# Mutating a minibinder against a DUF4177 domain-containing protein

The target is a DUF4177 domain-containing protein from Nocardioidaceae.

Target sequence: MSAKRFYEYARLWVPLYDAAALTVTRPVYLIEAADGFEGITAEKNTTLMSLFNEMGRQGWRIETTPLRVSHPSPEFQLLIDATLDEADHATAPDELAHAVGSSGDPAGTVIEFDVYGMRRRLPG

Starting binder: MERFRFPSFFFDPENERDPRAFRRKLFEAAGAPEGQAEVRRMRRELERLIESFDPDSPEAEAAWRRIRRLGIRLYIRILRVRRRRRRRR

Predicted complex (target, then binder):
């Protein structure tokens, strides 16, 4: 029996906003893995390609065709909203931020995501 | 780039609506809150929300979401404070 090669799989969630309304101080991304989520607060001018290159430095091979996801689960949306709140600046465009405040429930923010599959080789 | 690992109880619906258990698990995961003023303010606000929580209220779901959102924010804030202290001599 030959030695098997094992891979770890994950998903990279990249938030998308309406470009005309988007004002984000520090972009937030999420890595979905088997044992949970990891939040990433990036530097203000992080590009998608620089994010991909950072994942590549960690050993990830990224599938460049994303799946578009709208209105993820309420639990996931809560996590991303809280992470955005803790960024150094406003987490949503000013009009969306005011709408969230007026509703009394921050779950009203509309967020779409491009979701990229990733895999990397496990040692041993 | 700054990374935060989120404990599973942040997004496990079977463990929801017990705000005191959530607060306990949050501080077990994050460690004791440090003396930063914003951490103290957020902790006081979280405690006020938990003390006023009524599971039988028609607003219970929204109140629970508010508690969890503030708790996740506090978790991130505590981790940032601890990282700054580990980098100083």
């Amino acid at each position: 029996m030959s030695a098997k090669r094992f891979y770890e799989y994950a998903r990279l969630w990249v938030p998308l906003y309406d470009a005309a309304a988007l004002t984000v101080t520090r972009p937030v991304y999420l890595i979905e893995a088997a044992d949970g989520f990891e939040g990433i607060t990036a530097e203000k001018n992080t590009t998608l390609m620089s994010l991909f290159n950072e994942m590549g430095r960690q050993g990830w091979r990224i599938e460049t065709t994303p799946l578009r996801v709208s209105h993820p689960s309420p639990e996931f949306q809560l996590l991303i909203d809280a992470t955005l709140d803790e960024a150094d600046h406003a987490t949503a465009p000013d009009e969306l931020a005011h709408a969230v405040g007026s509703s009394g429930d921050p779950a009203g923010t509309v967020i779409e995501f491009d979701v990229y599959g990733m895999r990397r080789r496990l040692p041993g | 780039m700054e990374r935060f690992r989120f404990p599973s109880f942040f997004f496990d619906p079977e463990n929801e609506r017990d705000p005191r258990a959530f607060r306990r698990k949050l501080f077990e995961a994050a460690g004791a809150p440090e003396g930063q003023a914003e951490v103290r303010r957020m902790r006081r606000e979280l405690e006020r929300l938990i003390e006023s929580f009524d599971p039988d209220s028609p607003e219970a779901e929204a109140a629970w979401r508010r508690i969890r959102r503030l708790g996740i924010r506090l978790y991130i804030r505590i981790l940032r404070v601890r990282r700054r202290r580990r980098r100083r001599r």

Every structure and every effect on binding described here comes from computation, not from experiment.

## Trial 1: F6L

Can leucine stand in for the binder's loop residue Phe6?

Prediction: The variant ranks far lower and cannot be placed reliably on the target. Phe6 forms a backbone hydrogen bond with target Phe37 and nestles against Phe37, Glu38, Gly39 and Leu79. Leucine is also hydrophobic, so the ring's size and flatness probably matter. The starting design remains the template.

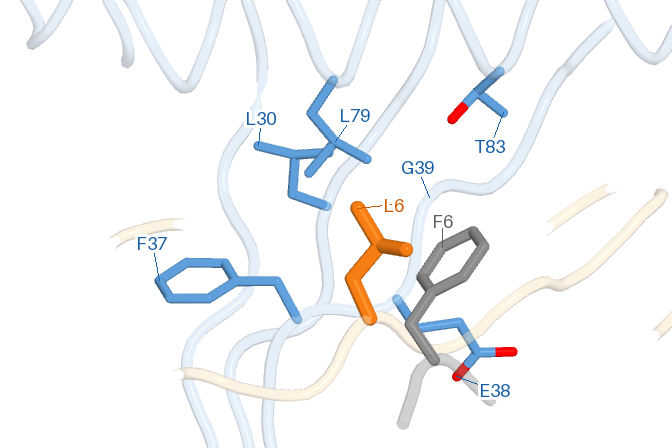
F6L near target Phe37, Glu38, Gly39 and Leu79, with the old side chain gray, the new one orange and target residues blue. Dashes in these pictures mark polar contacts in a single prediction; only those that persist from model to model count as bonds in the text.

## Trial 2: F4V

What does valine do in place of Phe4, on the binder's strand?

Prediction: The mutation is predicted to be neutral and is not kept. Both residues make a backbone hydrogen bond with target Gly39, which needs no ring. Elsewhere, binder Ser8 gains a backbone bond to target Asp35, while binder Arg69 loses its salt bridge to Asp81.

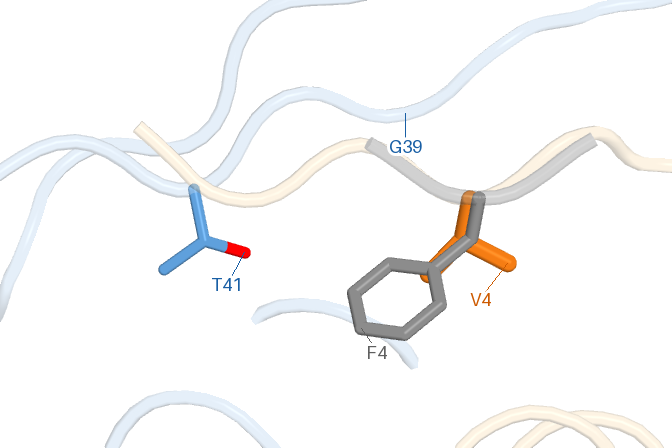
F4V beside target Gly39 and Thr41.

## Trial 3: F6Q + M42Y + R69H + I76V

How does the binder respond to one loop mutation and three helix mutations?

Prediction: The predicted effect is strongly negative, and the binding mode becomes uncertain. In the template, Met42 only grazes target Glu86, Arg69 pairs with Asp81 and Asp85, and Ile76 rests on Thr83 and Glu86. Given trial 1, losing the Phe6 ring is a plausible cause, though it is not isolated here.

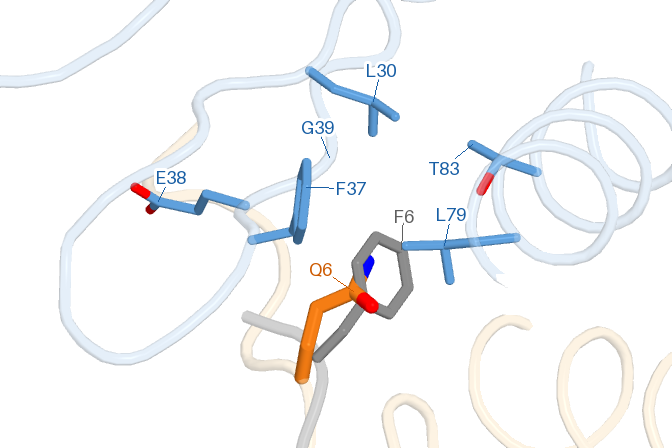
F6Q, overlaid on the template's pose, near target Phe37, Gly39 and Leu79.

## Trial 4: F10Y + F11I + I72P + R77L

What follows from changing two loop phenylalanines and two residues of the binder's third helix?

Prediction: The modelled interaction gets much weaker, with no dependable pose. Phe10 hardly reaches the target, but Phe11 covers its Gly36, Phe37 and Leu79, Ile72 contacts Leu79 and Ala82, and Arg77 pairs with Glu86. Proline may disrupt the helix, but the mutations' shares cannot be separated.

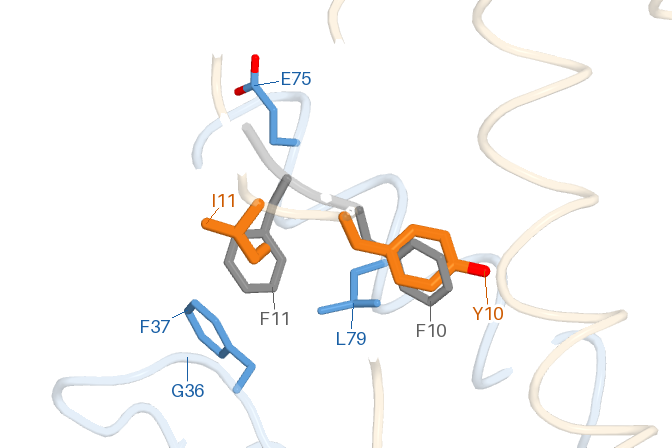
F11I and F10Y, overlaid on the template's pose, near target Gly36, Phe37 and Leu79.

## Trial 5: E2P

How does proline fare at binder Glu2, early in the strand?

Prediction: It ranks lower, and its placement is uncertain. Glu2 shares a backbone hydrogen bond with target Thr41. Proline lacks an amide hydrogen and restricts the backbone, so it probably disturbs this strand pairing.

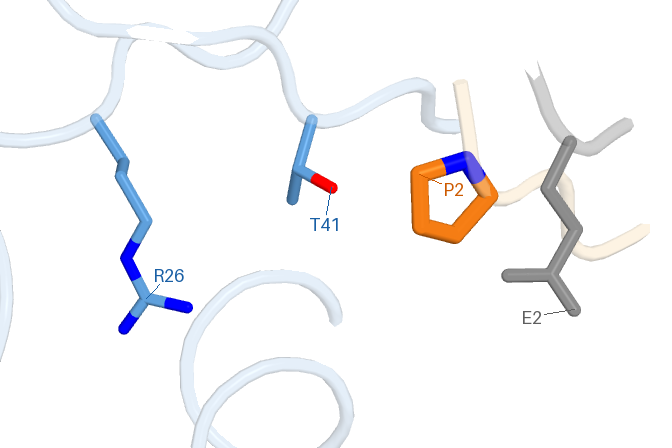
E2P near target Arg26 and Thr41.

## Trial 6: P13S + R65K + R73W + R80I

What happens when loop residue Pro13 changes along with three arginines of the third helix?

Prediction: The set is predicted to be deleterious and yields no trustworthy pose. Pro13 and Arg65 make only marginal contact, whereas Arg73 and Arg80 both form salt bridges with target Glu86. Removing those two charges may be responsible.

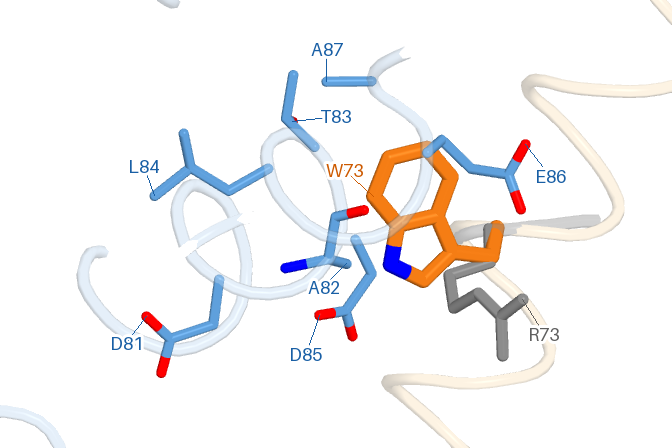
R73W, overlaid on the template's pose, near target Ala82, Asp85 and Glu86.

## Trial 7: R80E

Binder Arg80 lies near both Arg26 and Glu86 of the target, so what does reversing its charge do?

Prediction: The predicted effect is negative. Glutamate avoids the like-charge encounter with Arg26 but creates one with Glu86, and gives up both the salt bridge and the hydrogen bond to that residue's backbone. An acid seems ill suited here. The template is still the starting design.

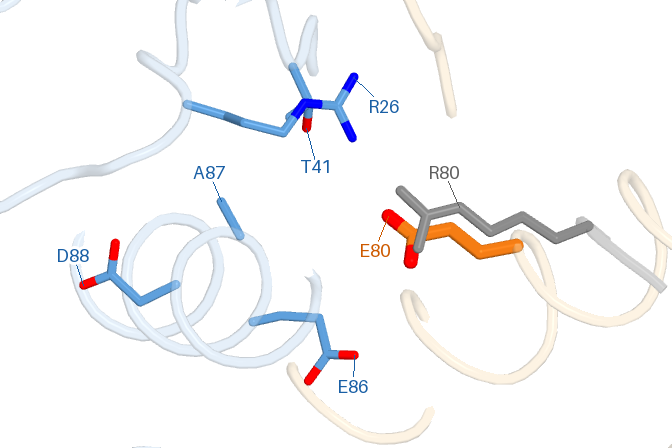
R80E near target Arg26, Glu86 and Ala87.

## Trial 8: R69H

What is the effect of histidine alone at Arg69, in the binder's third helix?

Prediction: The variant ranks higher and becomes the template. Arg69's salt bridges to target Asp81 and Asp85 go, but histidine hydrogen-bonds to Asp85 and stays against Leu78, Asp81 and Ala82. Binder Arg65 now pairs with Asp81 and leans on Leu78, although Arg80 loses its bridge to Glu86. The compact ring may fit better while leaving room for Arg65. This mutation was also in trial 3, showing how a combination can conceal a gain.

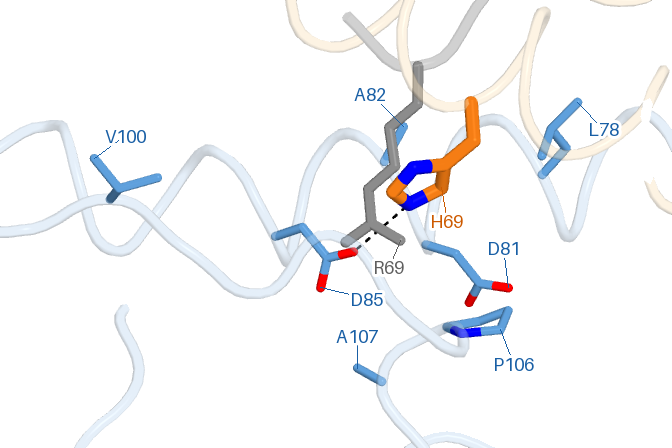
R69H among target Leu78, Asp81, Ala82 and Asp85.

## Trial 9: R5E + F11V + I72L + R73H

How does the new template take mutations across its strand, loop and third helix?

Prediction: The modelled interaction gets far weaker, and the pose is unresolved. Binder Arg5 and Arg73 had paired with target Asp35 and Glu86, while Phe11 and Ile72 supplied hydrophobic contacts around Leu79. Any of these changes could contribute.

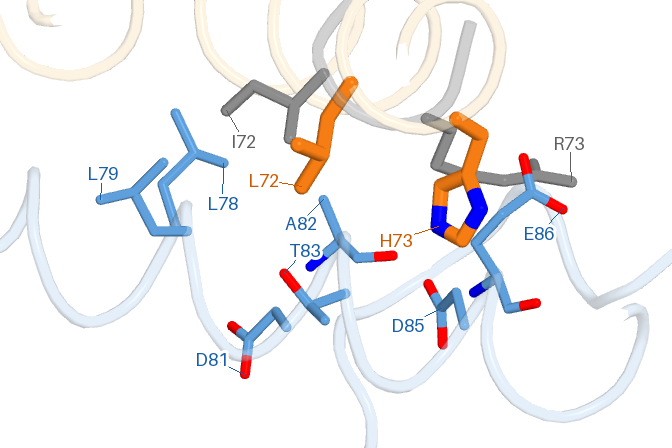
R73H and I72L, overlaid on the template's pose, near target Leu79, Ala82 and Glu86.

## Trial 10: I72L

Taken by itself, does swapping binder Ile72 for its isomer matter?

Prediction: The mutation is predicted to be strongly deleterious, leaving no reliable pose. Ile72 fits against target Leu78, Leu79 and Ala82. Leucine is equally large but branches farther from the backbone, which suggests that this site reads shape closely. This mutation could suffice to explain trial 9.

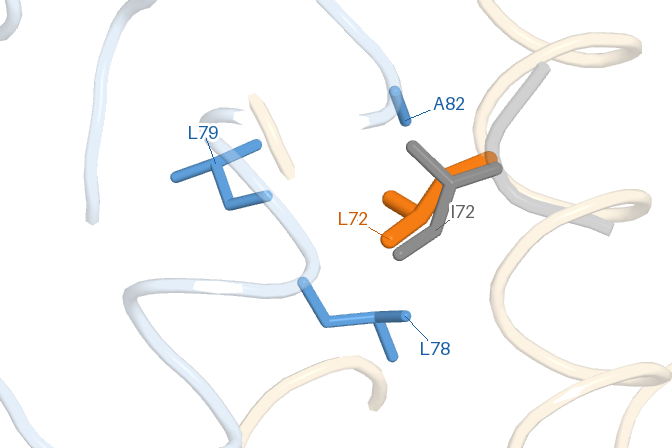
I72L against target Leu78, Leu79 and Ala82.

## Trial 11: E38K

What does lysine do at the binder's own Glu38, in its second helix?

Prediction: The ranking is essentially unchanged, and the template stays. Glutamate has no stable contact with the target, and lysine merely brushes target Glu86, apparently too little to matter.

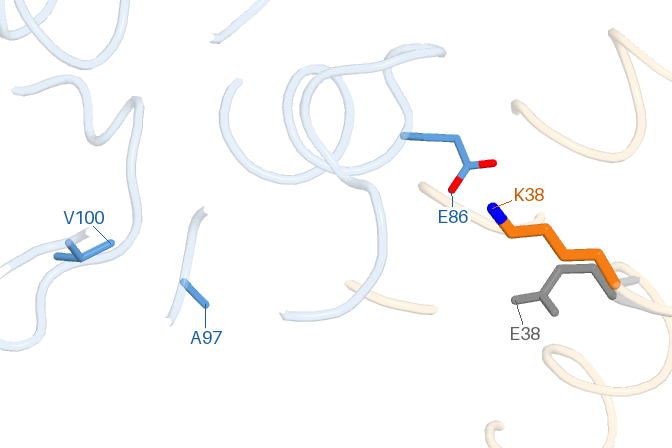
E38K near target Glu86, Ala97 and Val100.

## Trial 12: R3F

What comes of trading the strand's charged Arg3 for an aromatic ring?

Prediction: The modelled interaction gets stronger, and R3F joins the template. Arginine formed a salt bridge with target Glu38 and a hydrogen bond with Gln58. Phenylalanine instead lies against Glu38, Ile40 and Met55. Covering this partly hydrophobic patch seems worth more than the polar contacts.

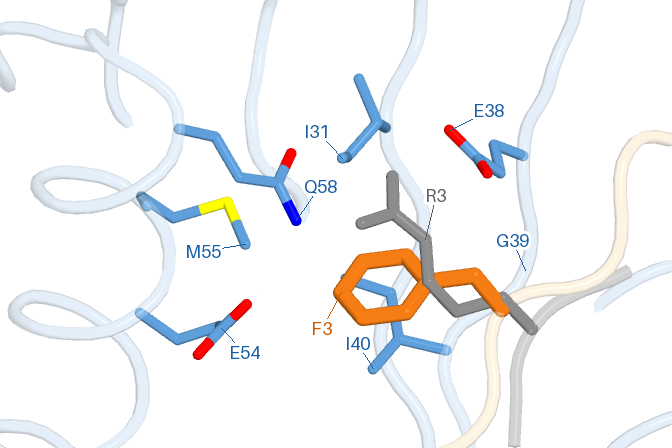
R3F among target Glu38, Ile40, Met55 and Gln58.

## Trial 13: S8K + E38R + R77A + L79I

How do a loop mutation and three mutations across two binder helices add up?

Prediction: The predicted effect is positive, and all four enter the template. Where serine and glutamate had no lasting contacts, Lys8 meets target Asp35, and Arg38 forms a salt bridge with Glu86 and a hydrogen bond with His89. Ala77 gives up the former arginine's bridge to Glu86, and binder position 79 stays off the interface. Arg38 may engage partners that lysine did not in trial 11, but no single mutation can be credited.

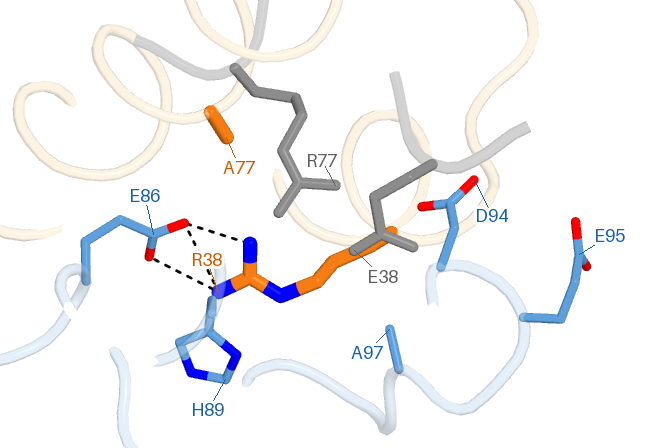
E38R and R77A near target Glu86 and His89.

## Trial 14: R68L

Binder Arg68, in the third helix, touches target Leu78, so how does a leucine compare?

Prediction: It ranks lower and is dropped. Both side chains contact Leu78, so the local contacts do not explain the result. Elsewhere the picture is mixed: binder Phe10 and Ile72 lose contacts with target Leu79 and Leu78, respectively, while the strand gains others.

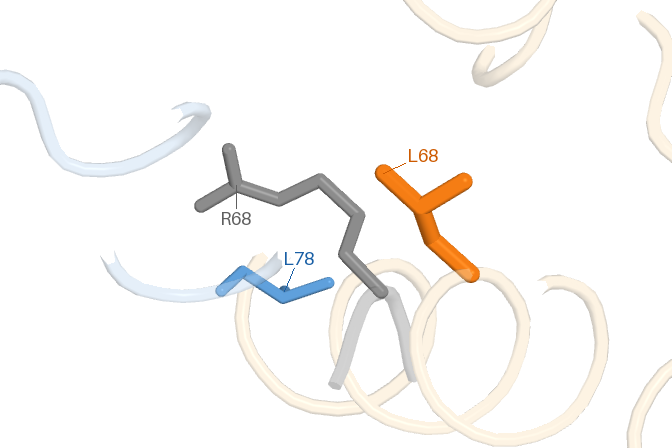
R68L beside target Leu78.

## Trial 15: F3R + R65L + H69K + A77K

What if Arg3 returns together with three mutations in the third helix?

Prediction: The set is predicted to be strongly deleterious and is discarded. Arg3 makes salt bridges to target Glu38 and Glu54 but abandons Ile40 and Met55. Leu65 loses the bridge to Asp81. Lys69 pairs with Asp85 but lacks histidine's hydrogen bonds to Asp85 and the Ser103 backbone. Lys77, like alanine, scarcely reaches Glu86. The result is consistent with trials 8 and 12, though the blame cannot be divided.

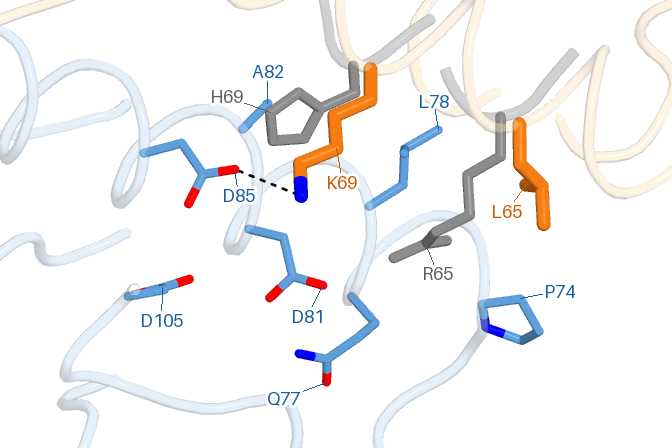
H69K and R65L near target Leu78, Asp81 and Asp85.

## Trial 16: R44A

What does shortening Arg44, in the binder's second helix, change?

Prediction: The predicted effect is negligible, and the mutation is not kept. Neither side chain holds a contact with the target, which probably explains the indifference.

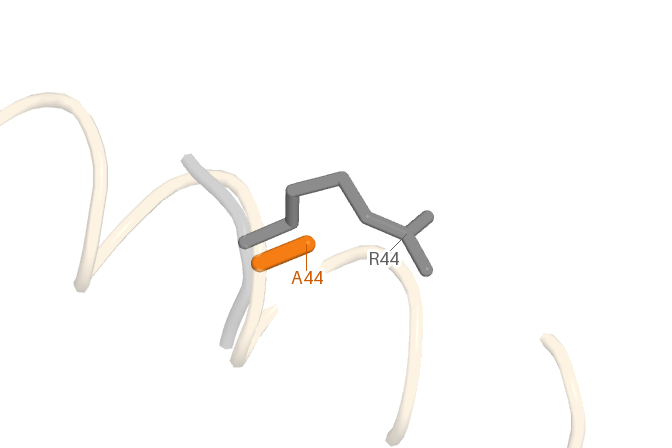
R44A, with no target residue close enough to be drawn.

## What the target asks of a binder

The best design is the template from trial 13, carrying R3F + S8K + E38R + R69H + R77A + L79I. It ranks far above the start, and its interface is predicted with confidence.

Final sequence: MEFFRFPKFFFDPENERDPRAFRRKLFEAAGAPEGQARVRRMRRELERLIESFDPDSPEAEAAWRRIRHLGIRLYIAIIRVRRRRRRRR

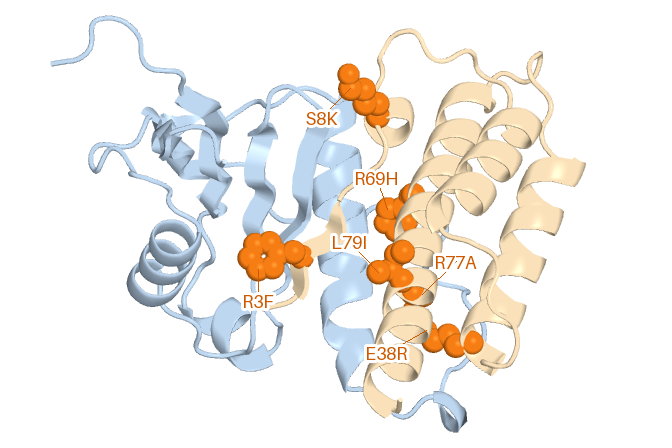
The final complex, with the target pale blue, the binder pale orange and side chains that differ from the start as orange spheres.

The predictions favor a binder whose positions 2, 4 and 6 pair through the backbone with target Thr41, Gly39 and Phe37. Position 4 accepts valine, but position 3 prefers phenylalanine to arginine against target Ile40 and Met55. Around target Leu79, shape appears decisive, with phenylalanine favored at binder position 6 and isoleucine at 72. Phe11 shares this patch, though it is never tested alone.

Along the target's acidic helical face, the predictions favor histidine at binder position 69, facing Asp85. The final model also has Arg65 pairing with target Asp81, and Arg38 and Arg73 with Glu86, although their individual worth is not established.

The substitutions to avoid, by these predictions, are proline at position 2, leucine at 6, 68 or 72, and glutamate at 80.